# An antibody on the helical face of a Vibrio plasmid stabilization protein

The surface covered by this antibody Fv lay across helices and neighbouring strands of its target, a plasmid stabilization protein from Vibrio. It mixed hydrophobic side chains with several glutamates.

Target sequence: MEVIFTEMAVNCLLEIESLAVENHSEEQVAAFTEGLVNRNYDAISEDPERYRYNPTLLDFGVKFRERLDSSYRCLYEIIDNKAYVMLVLHTKQDLISALYRHQIIKGFN

Starting antibody: VH: QLQLQESGPGLVKPSETLTLTCTVSGGSVLNVLYASVWIRQPPGKGLEWIGHILNPDLPNYNPSLKSRVTVSVDTSKNQFSLKLNSVAATDTALYYCARARLSRGDTYFDIWGQGTLVTVSS VL: QSALTQPASVSGSPGQSITISCTGTSSDIGGYDSVSWYQQHPGKAPELMIYKVSKRPSGVSDRFSGSKSGNTASLTISGLQAEDEADYYCSSLNINGQVVFGGGTKLTVL

Predicted complex (target, then binder):
């Protein structure tokens, strides 16, 4: 299945790099994020329905599937036989705050 | 190692459409943290950014060219392309394809093709 | 009519240091640490020498250094060598997300 990283997901990855360069070389940081991208791409492309919906997001009415890798959540949605990676977040980040910050929730009460 | 090679016509008549193709080898044309880029250099002059594309849905163009330019990707051929409509003599240039690394608040071109000369002449 | 202004030419003798300036508006160069420098030998493609104002890619000599103050970026080449004779271009990402280039500087090594 085709896997597409949305602009929001790319921005998440660049944010991860910006924070990580405080303690690591730019070469190490780039290798980390590119590795994270490649592993999630390959895994989701191979079996996009293997990973379960995130239960916190489901309770909030958002149906994203989640793959965990290296303390990061890869949150994606299957639409018309394509997997759209919506967010890439550290496991300690607040998921609901991330939805508002990236404007995934619109018209909310 | 990833390499880029431009191909296309060396001569185009005024008012016609210029189409150039960049063939990517040693890697994929699509990379989430990289963009595929077109840059040109008129003879004896400086570099001008034409536009780039991150993935098929995320093009960005130089405003001075935006009405005439399209950048596209063909993943099946591992290529990306430039289309420039309604060319004039001022579009005569060396055309480069390049790869840009994206980072927060920065974009830089780490890999360049050899360039292809396009002359617009009647 | 480049968005970034560079001197048309600079010259130096082997072993000396030279500096190439790159100046623009606050919106074109002053807003981010996004300045890159490219070396272009005659008949060759440009090559990345400096990115993020002052960082060198792997394989670029430490004789090349970059800095920025306000709206002016500088490329400094120390220990000048004959092979440094080339055209040099600065580039920046402006606050509108557009890439802008300098007009180029021809470096002559005498």
């Amino acid at each position: 299945m085709e896997v597409i990283f949305t602009e929001m997901a790319v921005n998440c990855l660049l944010e991860i790099e910006s924070l990580a360069v405080e303690n690591h070389s730019e070469e190490q940081v780039a290798a980390f994020t590119e590795g994270l991208v490649n592993r999630n791409y390959d895994a989701i492309s191979e079996d996009p329905e293997r990973y379960r919906y995130n239960p916190t997001l489901l309770d909030f009415g958002v149906k994203f599937r989640e793959r965990l890798d290296s303390s990061y959540r890869c949150l994606y949605e299957i639409i018309d036989n394509k997997a759209y990676v919506m967010l890439v977040l550290h496991t300690k980040q607040d998921l609901i705050s991330a939805l508002y910050r990236h404007q995934i929730i619109k018209g909310f009460n | 190692q990833l390499q880029l090679q431009e191909s296309g016509p060396g001569l185009v008549k005024p008012s016609e459409t210029l189409t150039l193709t960049c063939t990517v080898s040693g890697g994929s044309v699509l990379n989430v943290l990289y963009a595929s880029v077109w840059i040109r250099q008129p003879p004896g002059k400086g570099l001008e950014w034409i536009g780039h594309i991150l993935n098929p849905d995320l093009p960005n163009y130089n405003p001075s060219l935006k009405s005439r330019v399209t950048v596209s990707v063909d993943t099946s051929k591992n290529q990306f392309s430039l289309k420039l409509n309604s060319v004039a003599a001022t579009d005569t240039a060396l055309y480069y394809c390049a790869r840009a690394r994206l980072s927060r608040g920065d974009t830089y071109f780490d890999i360049w093709g050899q360039g292809t000369l396009v002359t617009v002449s009647s | 009519q480049s968005a970034l202004t560079q001197p048309a030419s600079v010259s130096g003798s082997p072993g000396q240091s030279i500096t190439i300036s790159c100046t623009g508006t606050s919106s074109d160069i002053g807003g981010y640490d996004s300045v890159s420098w490219y070396q272009q030998h005659p008949g060759k493609a440009p090559e990345l020498m400096i990115y993020k104002v002052s960082k060198r890619p792997s394989g670029v000599s430490d004789r090349f250094s970059g800095s920025k103050s306000g709206n002016t970026a500088s490329l400094t080449i120390s220990g000048l060598q004959a092979e440094d004779e080339a055209d040099y271009y600065c580039s920046s990402l402006n606050i509108n997300g557009q890439v802008v280039f300098g007009g180029g500087t021809k470096l002559t090594v005498l």

Antibody residues are labelled VH or VL and numbered sequentially along each chain; all others belong to the target. Structures and binding changes were computed rather than measured, with each variant judged by how a structure prediction model scored its interface.

At the start, VH Val32 and Leu33 lay against a largely hydrophobic patch, while VH Tyr34 and Arg101 engaged nearby glutamates. VL Lys52 and Lys55 paired with target Glu26. Each design was built on the template, meaning the best design so far, and compared with it.

## The hydrophobic patch and its acidic border

VH Val32→Pro/Ala35→Leu was predicted to improve binding greatly and became the template. In CDR-H1, valine had touched target Phe5 and Val37, and proline reached Leu13 as well. VH Leu33 also gained contact with target Val37, and VH Asn55 with target Ile4. VH position 35 had no steady target contact before or after, so any contribution from it was probably indirect. This design alone could not separate the two replacements.

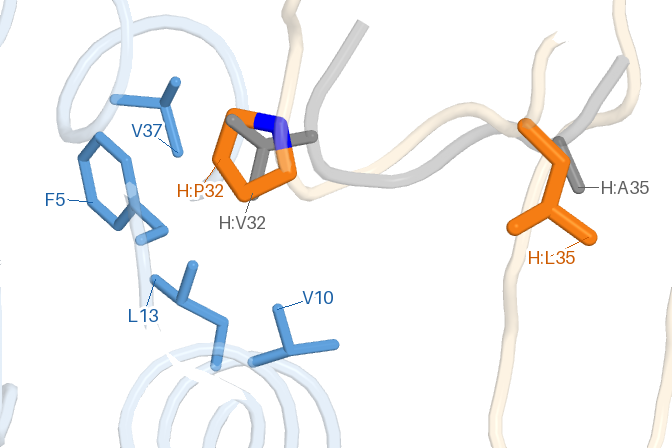
VH Val32→Pro/Ala35→Leu, with old side chains in gray, new ones in orange, and target Phe5, Val10, Leu13 and Val37 in blue. Here and below, any dashes link polar atoms that lie close in one sampled model; the text counts only contacts that most of the models share.

VH Arg101→Asp was far inferior by the score. This CDR-H3 arginine had formed salt bridges with target Glu17 and Glu34. The variant could not be placed reliably, but a short acidic side chain would presumably lose both bridges and repel the glutamates.

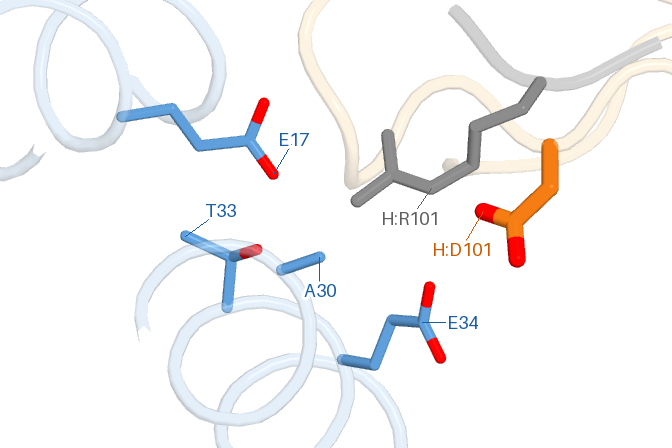
VH Arg101→Asp, laid onto the template's pose beside target Glu17 and Glu34.

VH Arg101→Lys/Arg104→Asn was expected to hurt binding badly. Lysine kept the bridge to target Glu17 but not to Glu34, and VH Leu33 lost target Val37. VH Asn104 hydrogen-bonded to target Ser18, which the arginine had only grazed. Arginine's broad guanidinium group may span two carboxylates better than lysine's single amine, although either replacement could have contributed.

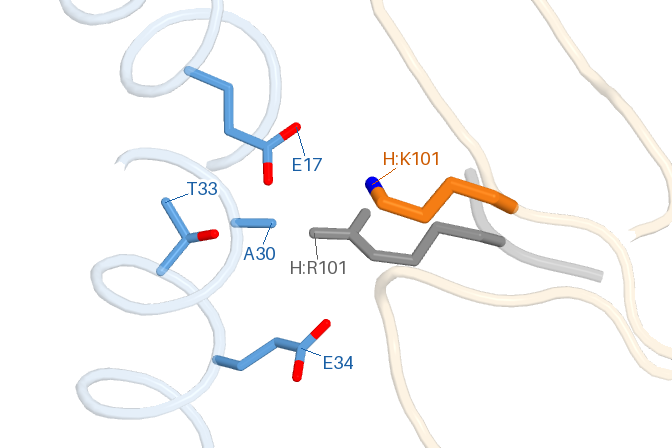
VH Arg101→Lys with target Glu17, Ala30, Thr33 and Glu34.

With VH Pro32→Gly/Arg104→Lys, binding was predicted to weaken, and the template again stood. Glycine only brushed the patch that proline had covered, while lysine stayed marginal near target Ser18. Lost hydrophobic surface and a more flexible loop offered a plausible explanation, though glycine was not tested alone.

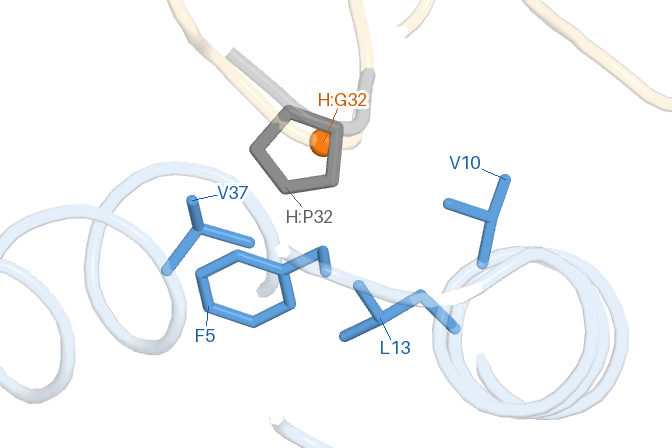
VH Pro32→Gly beside target Phe5, Val10, Leu13 and Val37.

VH Leu33→His/Ser103→Met was predicted to impair binding severely. Leucine had nestled among target Leu13, Thr33, Glu34 and Val37, whereas serine had scarcely reached target Leu14 and Glu17. No dependable arrangement emerged for the variant. A polar ring may have suited the leucine's site poorly, but an effect of methionine could not be excluded.

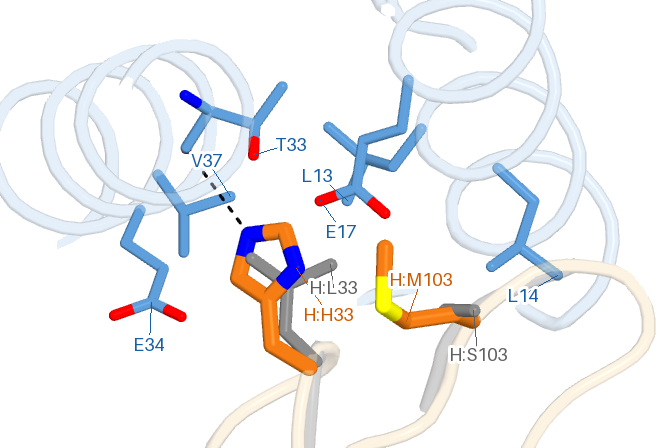
VH Leu33→His/Ser103→Met with target Leu13, Leu14, Glu17, Thr33, Glu34 and Val37.

## The strands and the adjoining patch

VH Asp57→Glu was superior by the score and was carried forward. In CDR-H2, aspartate had made only glancing contact with target Tyr84. Glutamate rested against that tyrosine, hydrogen-bonded to it and formed a salt bridge with target Lys82. Since the charge was unchanged, the reach of one extra methylene probably made the difference.

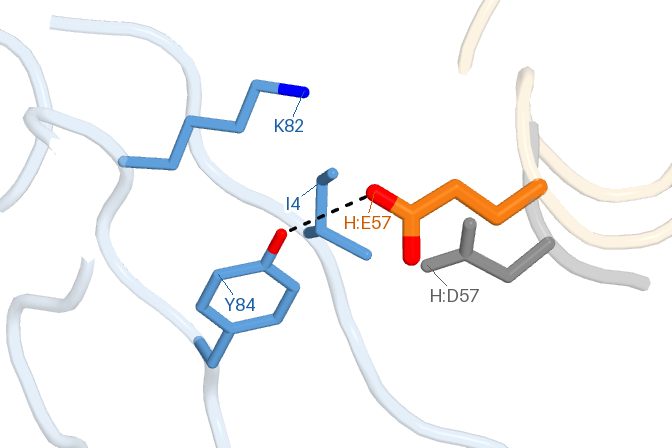
VH Asp57→Glu near target Ile4, Lys82 and Tyr84.

The reversion VH Pro32→Val left predicted binding about the same, and the template kept proline. Valine held target Phe5 and Val37 but gave up Leu13, so that contact appeared dispensable. This suggested that VH Leu35 had supplied much of the earlier gain, perhaps by supporting the loop, although the background now included VH Glu57.

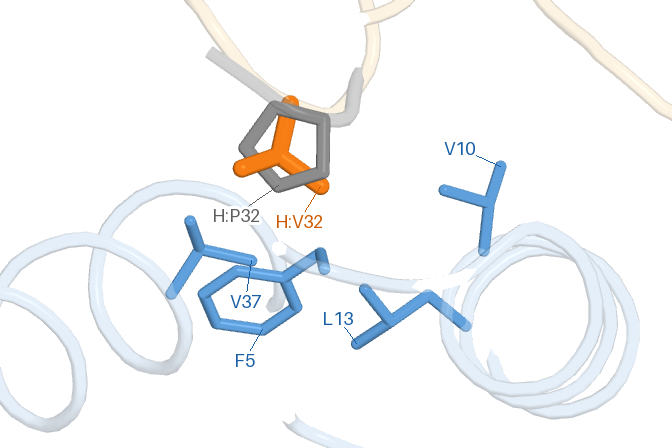
VH Pro32→Val against target Phe5, Val10, Leu13 and Val37.

VH Pro56→Arg/Arg104→Tyr was predicted to weaken binding sharply. The new arginine formed a salt bridge with target Glu2, which proline had hardly touched, but also approached the positive target Lys82. Tyrosine settled against target Ser18. Meanwhile, VH Glu57 lost its salt bridge and hydrogen bond, and VH Pro32 lost target Leu13. The new contacts apparently could not offset charge repulsion and the disturbance of existing ones.

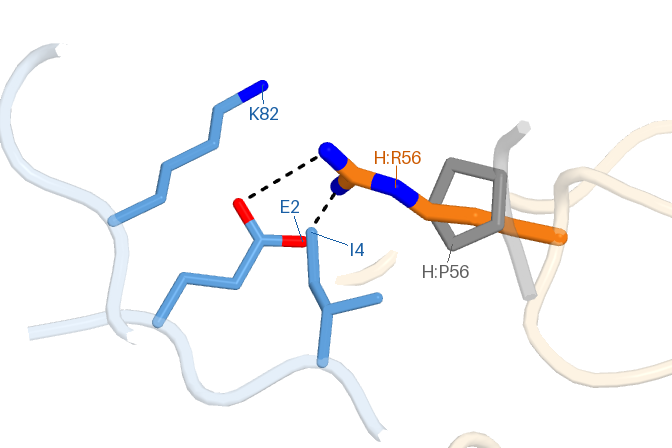
VH Pro56→Arg with target Glu2, Ile4 and Lys82.

## The rim of the interface

Combining VH Arg104→Gln with VL Tyr51→Phe made no appreciable difference by the score, and neither was kept. Glutamine lay against target Ser18, while the VL framework position lost its faint contact with target Glu26. Both original side chains had been peripheral, which may explain the tolerance.

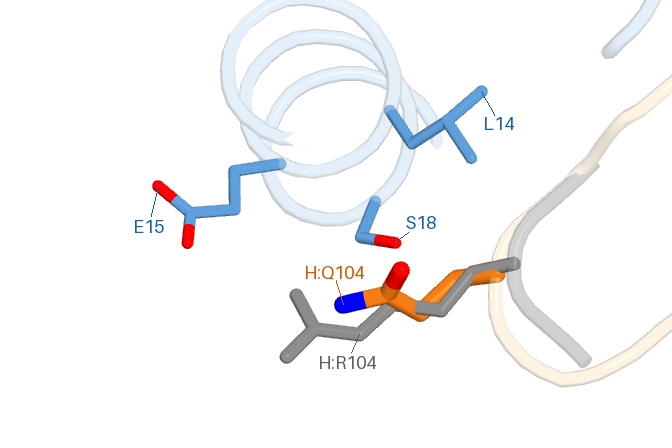
VH Arg104→Gln beside target Leu14, Glu15 and Ser18.

VH Asp106→Ala/Thr107→Gln was expected to help, and both replacements entered the template. Neither position touched the target consistently before or after, so the contacts did not explain the gain. Removing a negative charge near an acidic target, or altering the shape of CDR-H3, remained conjectures.

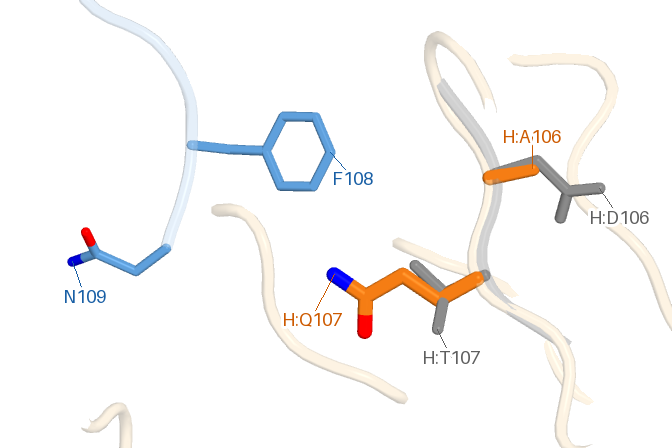
VH Asp106→Ala/Thr107→Gln with target Phe108 and Asn109.

VH Leu30→Tyr/Asn55→Trp was inferior by the score. Tyrosine found target Tyr41, where leucine had only skimmed Glu2 and Val3. Tryptophan lay against target Glu2 and Ile4 but lacked asparagine's hydrogen bond to the backbone of Phe5. VH Pro32 also lost target Leu13, and VH Glu57 its hydrogen bond to target Tyr84. The added bulk may have displaced a more precise polar fit.

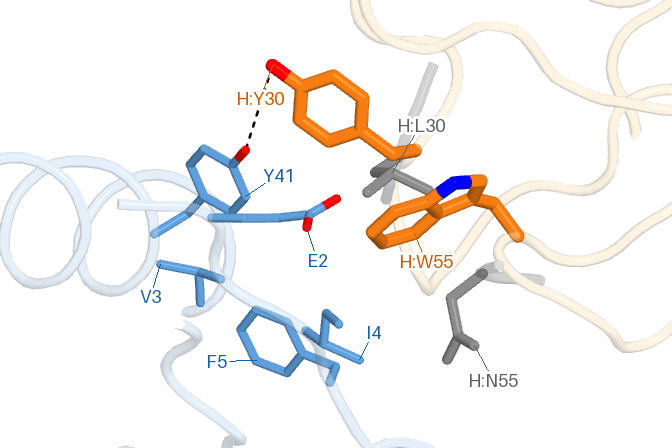
VH Leu30→Tyr/Asn55→Trp among target Glu2, Val3, Ile4, Phe5 and Tyr41.

Predicted binding was essentially unchanged by VH Asn60→Met, which was not retained. Neither side chain made a lasting target contact, consistent with a position outside the working interface.

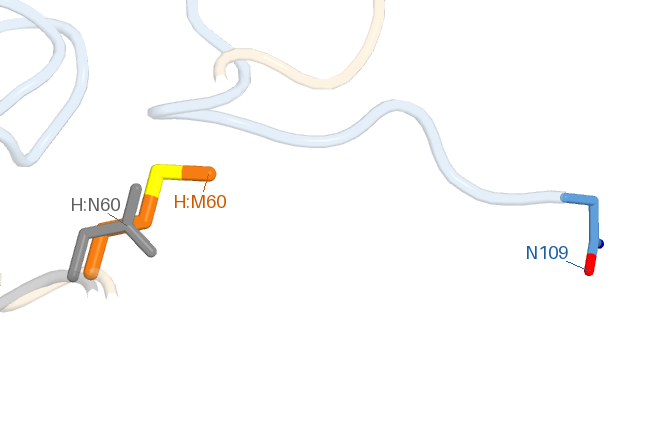
VH Asn60→Met with target Asn109.

## CDR-H1 around target Glu34

VH Leu33→Ile was predicted to impair binding greatly. Isoleucine kept contact with target Leu13 and Glu34 but lost Thr33 and Val37. The two side chains are equal in size and similarly hydrophobic, but isoleucine branches closer to the backbone. This single replacement therefore pointed to a requirement for shape.

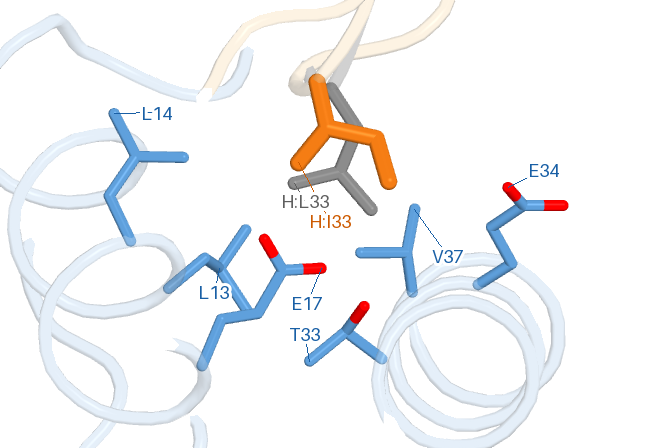
VH Leu33→Ile with target Leu13, Thr33, Glu34 and Val37.

VH Tyr34→His was expected to hurt and was set aside. Tyrosine had leaned on target Glu34 and hydrogen-bonded to it. Histidine made no stable target contact, and VH Leu33 lost target Val37. The shorter ring probably could not match the reach of tyrosine's hydroxyl.

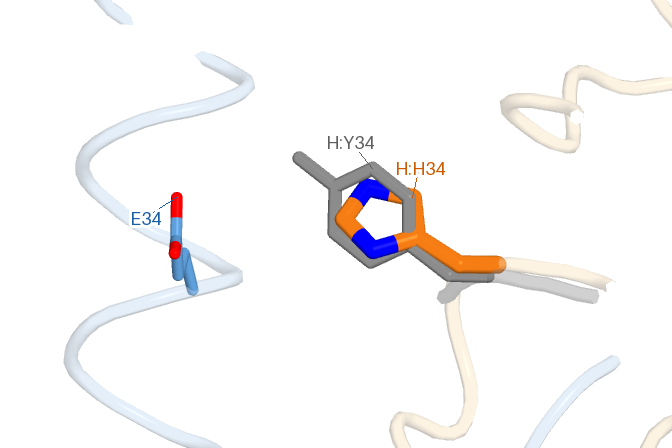
VH Tyr34→His beside target Glu34.

## The whole interface

The best design carried VH Val32→Pro/Ala35→Leu/Asp57→Glu/Asp106→Ala/Thr107→Gln, with VL unchanged. It was far superior to the start by the score, and its interface was modelled with confidence.

Its sequence: VH: QLQLQESGPGLVKPSETLTLTCTVSGGSVLNPLYLSVWIRQPPGKGLEWIGHILNPELPNYNPSLKSRVTVSVDTSKNQFSLKLNSVAATDTALYYCARARLSRGAQYFDIWGQGTLVTVSS VL: QSALTQPASVSGSPGQSITISCTGTSSDIGGYDSVSWYQQHPGKAPELMIYKVSKRPSGVSDRFSGSKSGNTASLTISGLQAEDEADYYCSSLNINGQVVFGGGTKLTVL

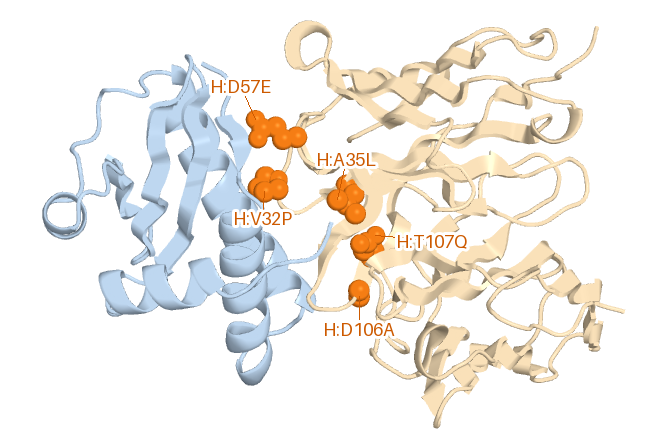
The final complex, with the target in pale blue, the antibody in pale orange and side chains that differ from the start as orange spheres.

The predictions favored a closely fitted CDR-H1: proline or valine at VH 32 over target Phe5 and Val37, leucine at VH 33, and tyrosine at VH 34 reaching target Glu34. Beside it, they favored arginine at VH 101, bridging target Glu17 and Glu34.

Along the strands, the preferred arrangement had VH Asn55 bonded to the backbone of target Phe5 and VH Glu57 reaching target Tyr84; its bridge to target Lys82 did not persist in the final model. VL Lys52 and Lys55 stayed at target Glu26 but were never varied. VH Leu35, Ala106 and Gln107 came in favorable pairs despite lacking steady contacts.

The predictions argued against an acid at VH 101, isoleucine at VH 33 and histidine at VH 34. Less certainly, because they came with other replacements, they also disfavored VH Gly32, His33 and Lys101, bulky aromatics at VH 30 and 55, and a positive charge beside target Lys82.